User: The target is an antibiotic biosynthesis monooxygenase from Vibrionales: MDNSIFVTAELKIKDGIDREQAIKEIEQFCLDMQSEDGCLQATASYDSEDLQRVILWERYQNEAAIQAHFVMPHTQAFIEHGFADLVQAFKTQCQSQSQSQSQSQSQSQSQSAHKEGTAA

The starting binder is a nanobody: QVQLQESGGGLVQPGGSLRLSCAASGFIFSDDEDSWVRQAPGEGREWVSTIKLSDGSTYYADSVEGRFTIARDNVKNTLYLLMDSLKSDDTAVYYCARIRFIPGRGFVLYWGQGTQVTVSS

The two are predicted to dock like this:
Amino acid sequence: MDNSIFVTAELKIKDGIDREQAIKEIEQFCLDMQSEDGCLQATASYDSEDLQRVILWERYQNEAAIQAHFVMPHTQAFIEHGFADLVQAFKTQCQSQSQSQSQSQSQSQSQSAHKEGTAA
Amino acid sequence: QVQLQESGGGLVQPGGSLRLSCAASGFIFSDDEDSWVRQAPGEGREWVSTIKLSDGSTYYADSVEGRFTIARDNVKNTLYLLMDSLKSDDTAVYYCARIRFIPGRGFVLYWGQGTQVTVSS
């Protein structure tokens, strides 16, 4: 029930990139992510003060869904286009009672947040 | 800089087993992740399995969990997929991929050329 994983990523649209075009690419990427079987949420929000800052709000059923996301053609295409740099990212989950399905060990949390947040 | 080459595919009867190998060149980064991905004729790519090099954690698609095993030999820099209890639905070209984070660039994916697995009686 409470196995979903939240990924929150901060992107910076690169200097010199047309912002309107970057937004179109980011919005299409979010639509493509929403088509992934294990992706529960993929939404972009745009900072009203720093026009280069974008926050991606993602949610996945489980870690396997995040791994599948990395190898999707649309994910590869977004990375190759290179419209934005990944500034930081976090992998989090709701606090809940867990059994064997949810490993609460945090040894890899900082590494996972660092790596998982670059999925965008 | 990373080159990946799959091998071990072939024709096998339902219920049979195969072991795929993916020989990799170049350095291994501790944060690398190695994956198997397959593509059946006329279909899109389907993620199969991933192993994280940092801690050895493994993950499997629901369609293969319990039948396939991903493993690495770090001395040989070789990724394996042990496939048991094969079904006709497992027929596909199998690719290995390495996911690497490069500071300043983000994630980069390296792909092999694929090896054909055909499950048929």

Where does it sit?

Advisor: It covers a helical patch running from target Glu63 to Ile79 and also reaches target Lys115 in a loop. Numbering is sequential along each chain, not an antibody scheme. All structures and binding outcomes here are predictions from a modeled interface, not measurements. Each round is compared with the reference, the best design so far.

User: What does Y59R do?

Advisor: Binder Tyr59, in CDR2, rests against target Glu63 and Gln67. The edit is predicted to be very harmful. No reliable pose emerges. Although arginine could pair with glutamate, it may be a poor substitute for the flat ring.

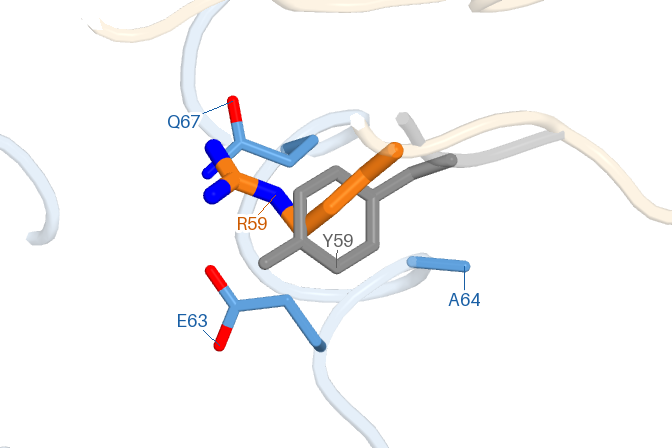
Y59R beside target Glu63, Ala64 and Gln67, with the old side chain gray, the new one orange and target residues blue. Here and below, any dashes link polar atoms that lie close in one sampled model; some don't hold up in repeat predictions, and the text doesn't count them.

User: And S35I with T50K?

Advisor: Binder Ser35 in CDR1 has no steady contact, while Thr50 in CDR2 lies against target Gln67. Predicted affinity falls sharply. The binder cannot be placed confidently; both replacements are larger, so either might crowd the interface.

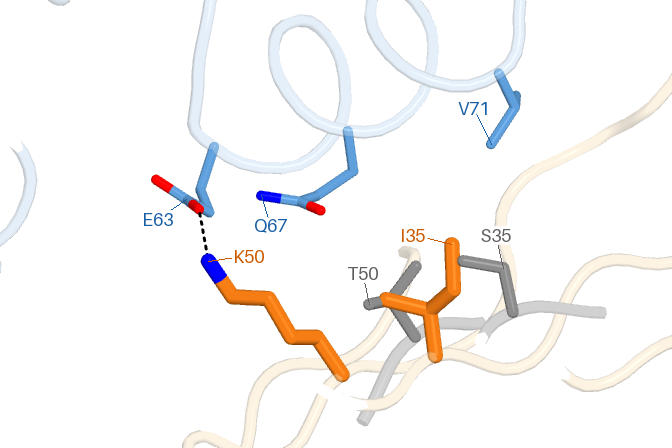
T50K and S35I with target Glu63, Gln67 and Val71.

User: What about S54D with Y59P?

Advisor: In CDR2, Ser54 has no regular partner, and Tyr59 meets target Glu63 and Gln67. The predicted effect is strongly negative, leaving no dependable pose. Proline removes the aromatic ring and could distort the backbone, though S54D may share the blame.

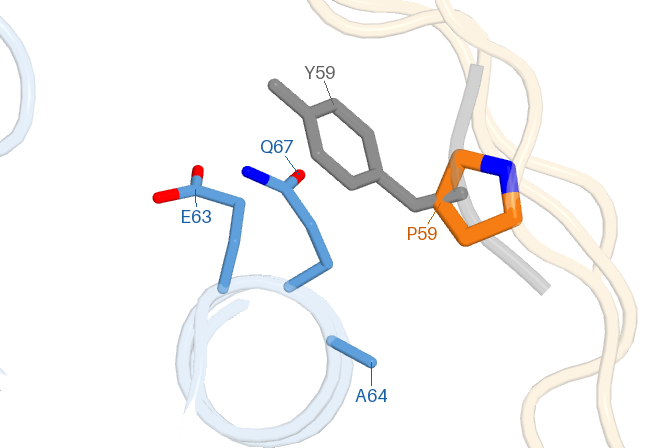
Y59P with target Glu63, Ala64 and Gln67.

User: How does Y59D fare?

Advisor: It replaces the same ring beside target Glu63 and Gln67, and is predicted to be very damaging. The pose is uncertain. Repulsion from Glu63 is possible, but since both charges fail here, lost aromatic packing is the simpler inference.

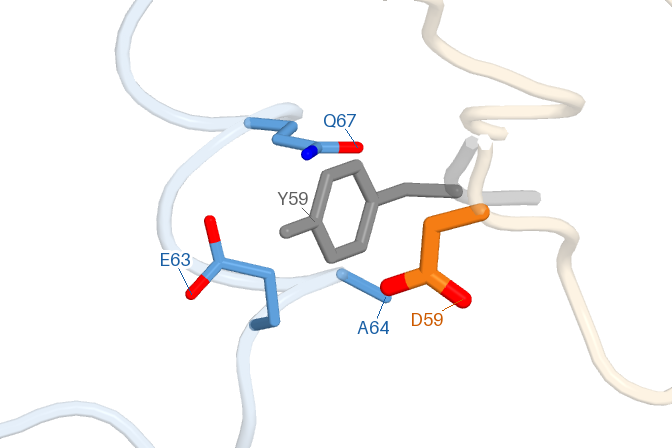
Y59D near target Glu63, Ala64 and Gln67.

User: What happens with D31G?

Advisor: Binder Asp31, in CDR1, leans on target Lys115. The edit is predicted to be harmless, without improving on the reference. Glycine keeps no steady contact, suggesting that this one contributes little.

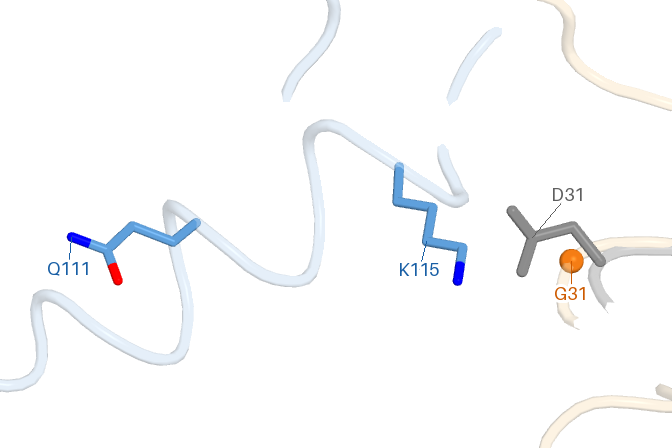
D31G with target Gln111 and Lys115.

User: And S35W with L109N?

Advisor: Binder Ser35 lacks a steady partner, and Leu109 in CDR3 touches target Gln76. The pair is predicted to destabilize the complex severely. Without a trustworthy pose, tryptophan's bulk and the loss of leucine's nonpolar surface both remain possible causes.

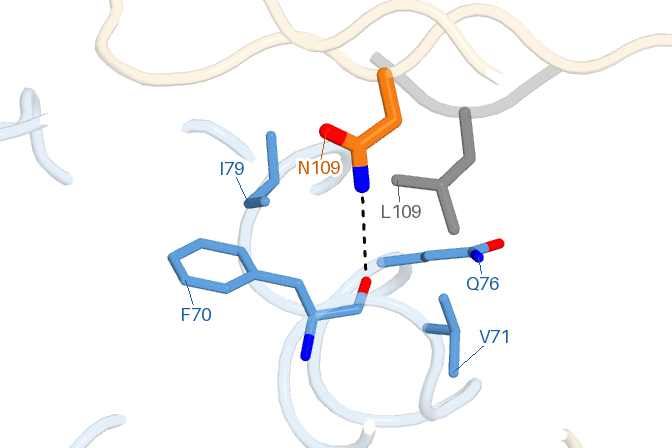
L109N with target Phe70, Val71, Gln76 and Ile79.

User: What does T50H do alone?

Advisor: Binder Thr50 sits against target Gln67. Predicted affinity falls steeply, and no convincing pose is found. Histidine, like lysine, may need more room than this position offers.

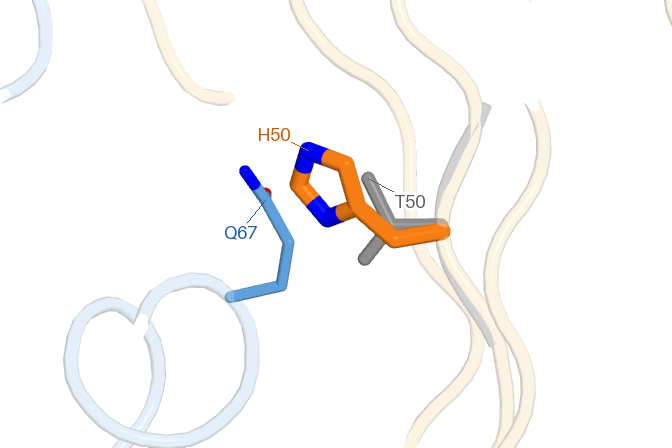
T50H, laid onto the earlier design's pose, with target Gln67.

User: How about S35N with T50I?

Advisor: Of these binder positions, only Thr50 has a steady contact, with target Gln67. This round is predicted to be highly damaging, with the pose unresolved. Every replacement tried at 50 is larger than threonine, which fits crowding, but S35N could also matter.

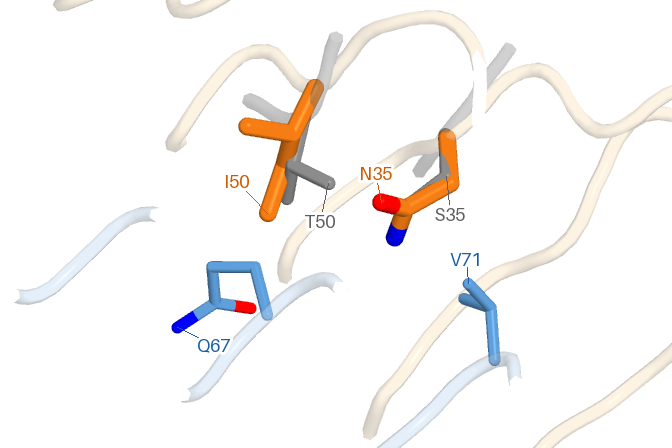
T50I and S35N with target Gln67 and Val71.

User: And L109I?

Advisor: Binder Leu109 lies against target Gln76. The edit is predicted to be tolerated, and the starting design remains the reference. Isoleucine grazes target Phe70 and Ile79; its similar size and nonpolar character probably make it an even trade.

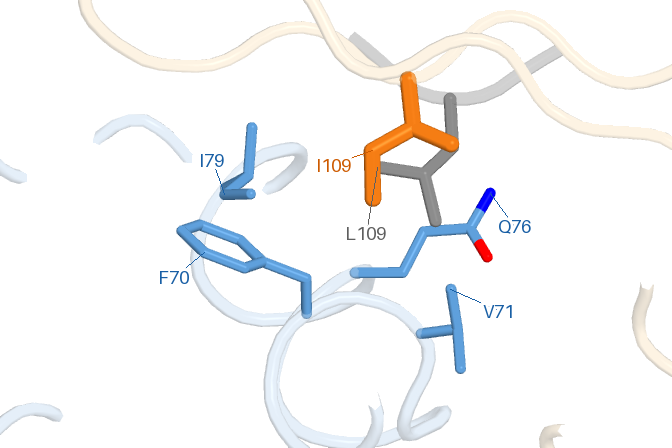
L109I with target Phe70, Val71, Gln76 and Ile79.

User: What comes of D31Y with D55G?

Advisor: Binder Asp31 rests on target Lys115, while Asp55 in CDR2 has no lasting contact with the target. Together the edits are predicted to be very harmful, and the binder's placement is uncertain. Since glycine is tolerated at 31, losing that aspartate is unlikely to be the whole cause. Tyrosine may be too bulky there, or glycine at 55 may loosen CDR2; this round cannot separate the two.

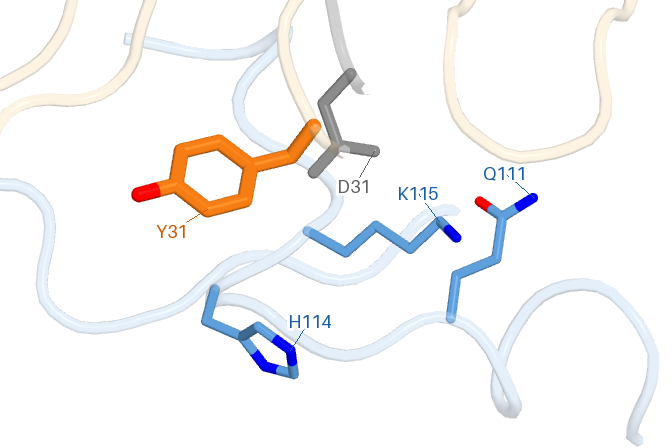
D31Y with target Gln111, His114 and Lys115.

User: What does E33Q change?

Advisor: Binder Glu33, in CDR1, forms a salt bridge with target Lys115. Predicted affinity rises, and this variant becomes the reference. Gln33 instead hydrogen-bonds to target Gln67, while packing is lost between binder Phe107 and target Thr118, and between binder Leu109 and target Gln76. An amide can both donate and accept hydrogen bonds, and holding the helix may be worth more than pairing with a potentially mobile loop.

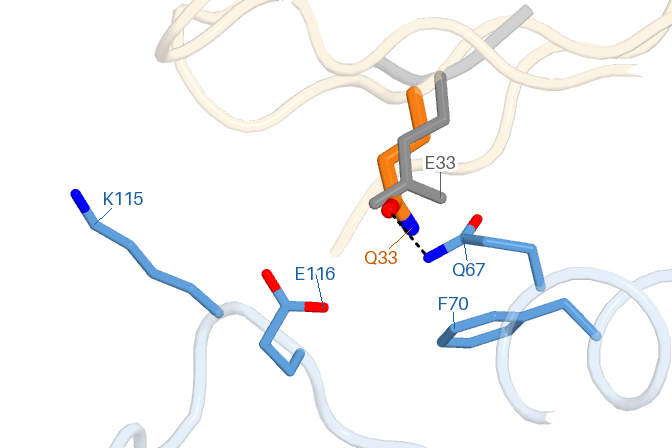
E33Q with target Gln67, Phe70, Lys115 and Glu116.

User: With Gln33 in place, what does G104A do?

Advisor: Binder Gly104, in CDR3, only brushes target Asp85. The predicted effect is neutral, so the edit is not kept. Ala104 forms a hydrogen bond from its backbone to that of target Leu86, in a strand. Binder Phe107 and Leu109 gain backbone hydrogen bonds to target Gln76, and Leu109 lies against that residue again. In exchange, Phe107 comes away from target Leu86, and binder Trp111 loses both its hydrogen bond and its packing with Gln76. The gains and losses appear to cancel.

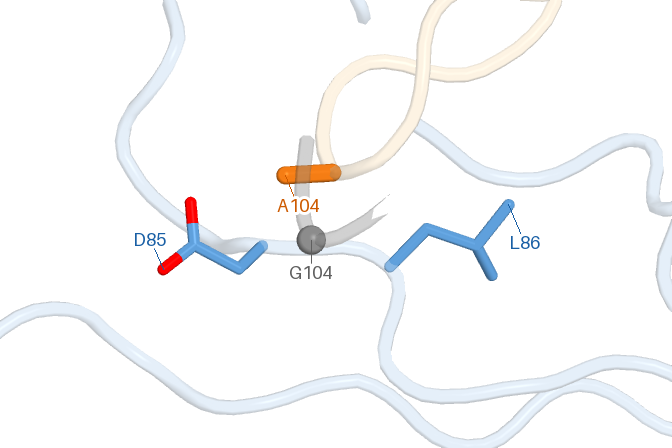
G104A with target Asp85 and Leu86.

User: And F29S with S54R?

Advisor: Neither binder Phe29 in CDR1 nor Ser54 in CDR2 consistently touches the target. The pair is predicted to be harmless but no better, and the reference stays as it is. Ser29 has no regular partner either, while Arg54 brings its positive charge close to that of target Lys115. Binder Phe107 regains contact with target Thr118, as does binder Leu109 with target Gln76, which may offset any repulsion.

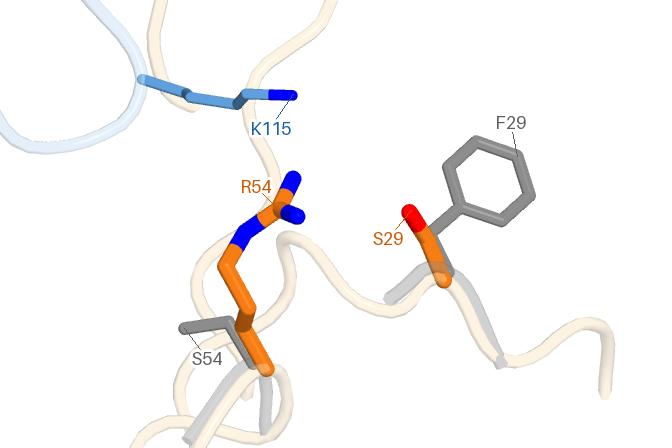
S54R and F29S with target Lys115.

User: What about F29S with V108F?

Advisor: Binder Val108, in CDR3, lacks a steady target partner, as does Phe29. This pair is predicted to stabilize the complex, and both edits join E33Q in the reference. Ser29 still makes no steady contact, and Phe108 just grazes target Ile79.

More changes elsewhere in CDR3. Binder Phe101 settles against target Phe70, the backbone of binder Arg105 hydrogen-bonds to that of target Leu86, and binder Phe107 trades contact with target Leu86 for target Thr75. The larger ring at 108 may nudge the loop into a better fit, but neither edit is tried alone, so the credit belongs to the pair.

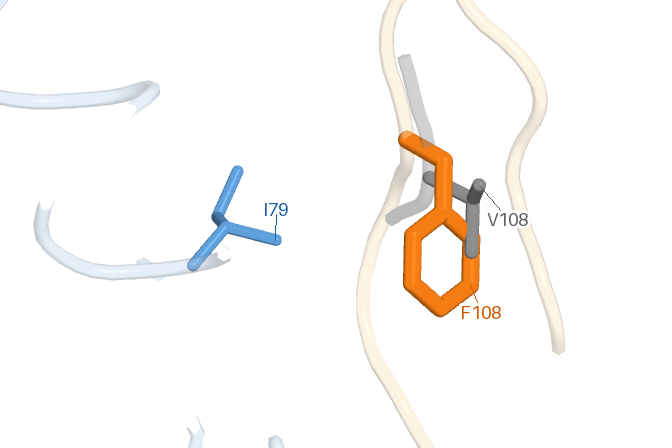
V108F with target Ile79.

User: How does G104Q with R105L fare?

Advisor: Binder Gly104 lightly touches target Asp85, Leu86 and Val87. Its CDR3 neighbor Arg105 forms a salt bridge with Asp85, besides the backbone hydrogen bond with Leu86. The predicted effect is negative, and the reference is unchanged. Gln104 hydrogen-bonds to the backbone of target Val87, but Leu105 only skims Asp85 and Leu86, and a salt bridge between binder Asp31 and target Lys115 also disappears. Leucine cannot pair with an acid, so losing arginine's hold on the strand is a plausible cause, though G104Q may contribute.

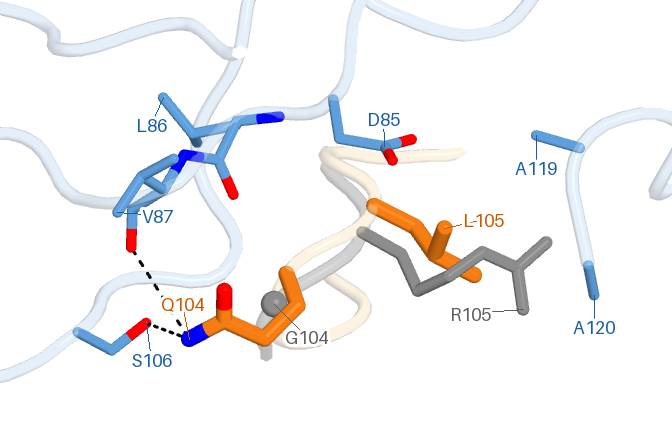
G104Q and R105L, with the old binder laid onto the new pose, beside target Asp85, Leu86, Val87, Ser106, Ala119 and Ala120.

User: Which design comes out best overall?

Advisor: The one carrying F29S, E33Q and V108F: QVQLQESGGGLVQPGGSLRLSCAASGFISSDDQDSWVRQAPGEGREWVSTIKLSDGSTYYADSVEGRFTIARDNVKNTLYLLMDSLKSDDTAVYYCARIRFIPGRGFFLYWGQGTQVTVSS

It is predicted to bind far better than the starting design, although confidence in its modeled interface is only moderate.

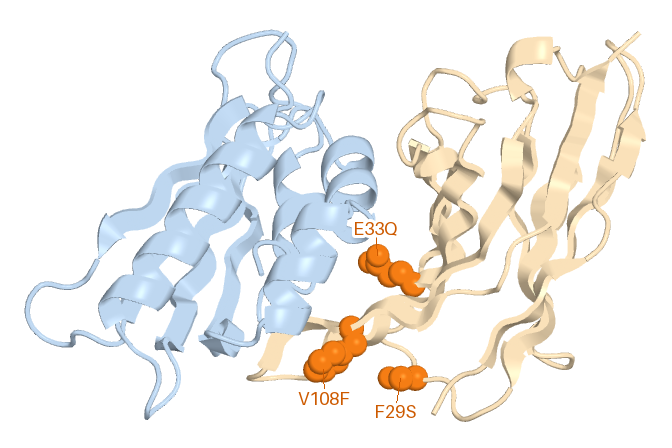
The whole final complex, with the target pale blue, the binder pale orange and the side chains of F29S, E33Q and V108F as orange spheres.

User: So what does this target want from a binder?

Advisor: The predictions favor nonpolar and aromatic cover over the helical patch. Binder Val37, Trp47, Leu109 and Trp111 gather around target Val71, while binder Ile99, Phe101 and Phe107 meet target Phe70. Beside these, binder Arg45 and Trp111 hydrogen-bond to target Gln76. Most of these positions are never edited, so their importance is inferred from contacts alone.

Around target Glu63 and Gln67, the predictions favor a binder with an aromatic ring at 59, a small threonine at 50 and a neutral amide at 33, with Lys52 supplying a salt bridge to Glu63. In CDR3 they favor keeping Arg105 against target Asp85 and Leu86, and having phenylalanine at 108, at least alongside Ser29.

They weigh against a charge at binder position 59 and extra bulk at 50. Larger residues at 35, a polar residue at 109, leucine at 105, tyrosine at 31 and glycine at 55 also look risky, though each appears only with a second edit.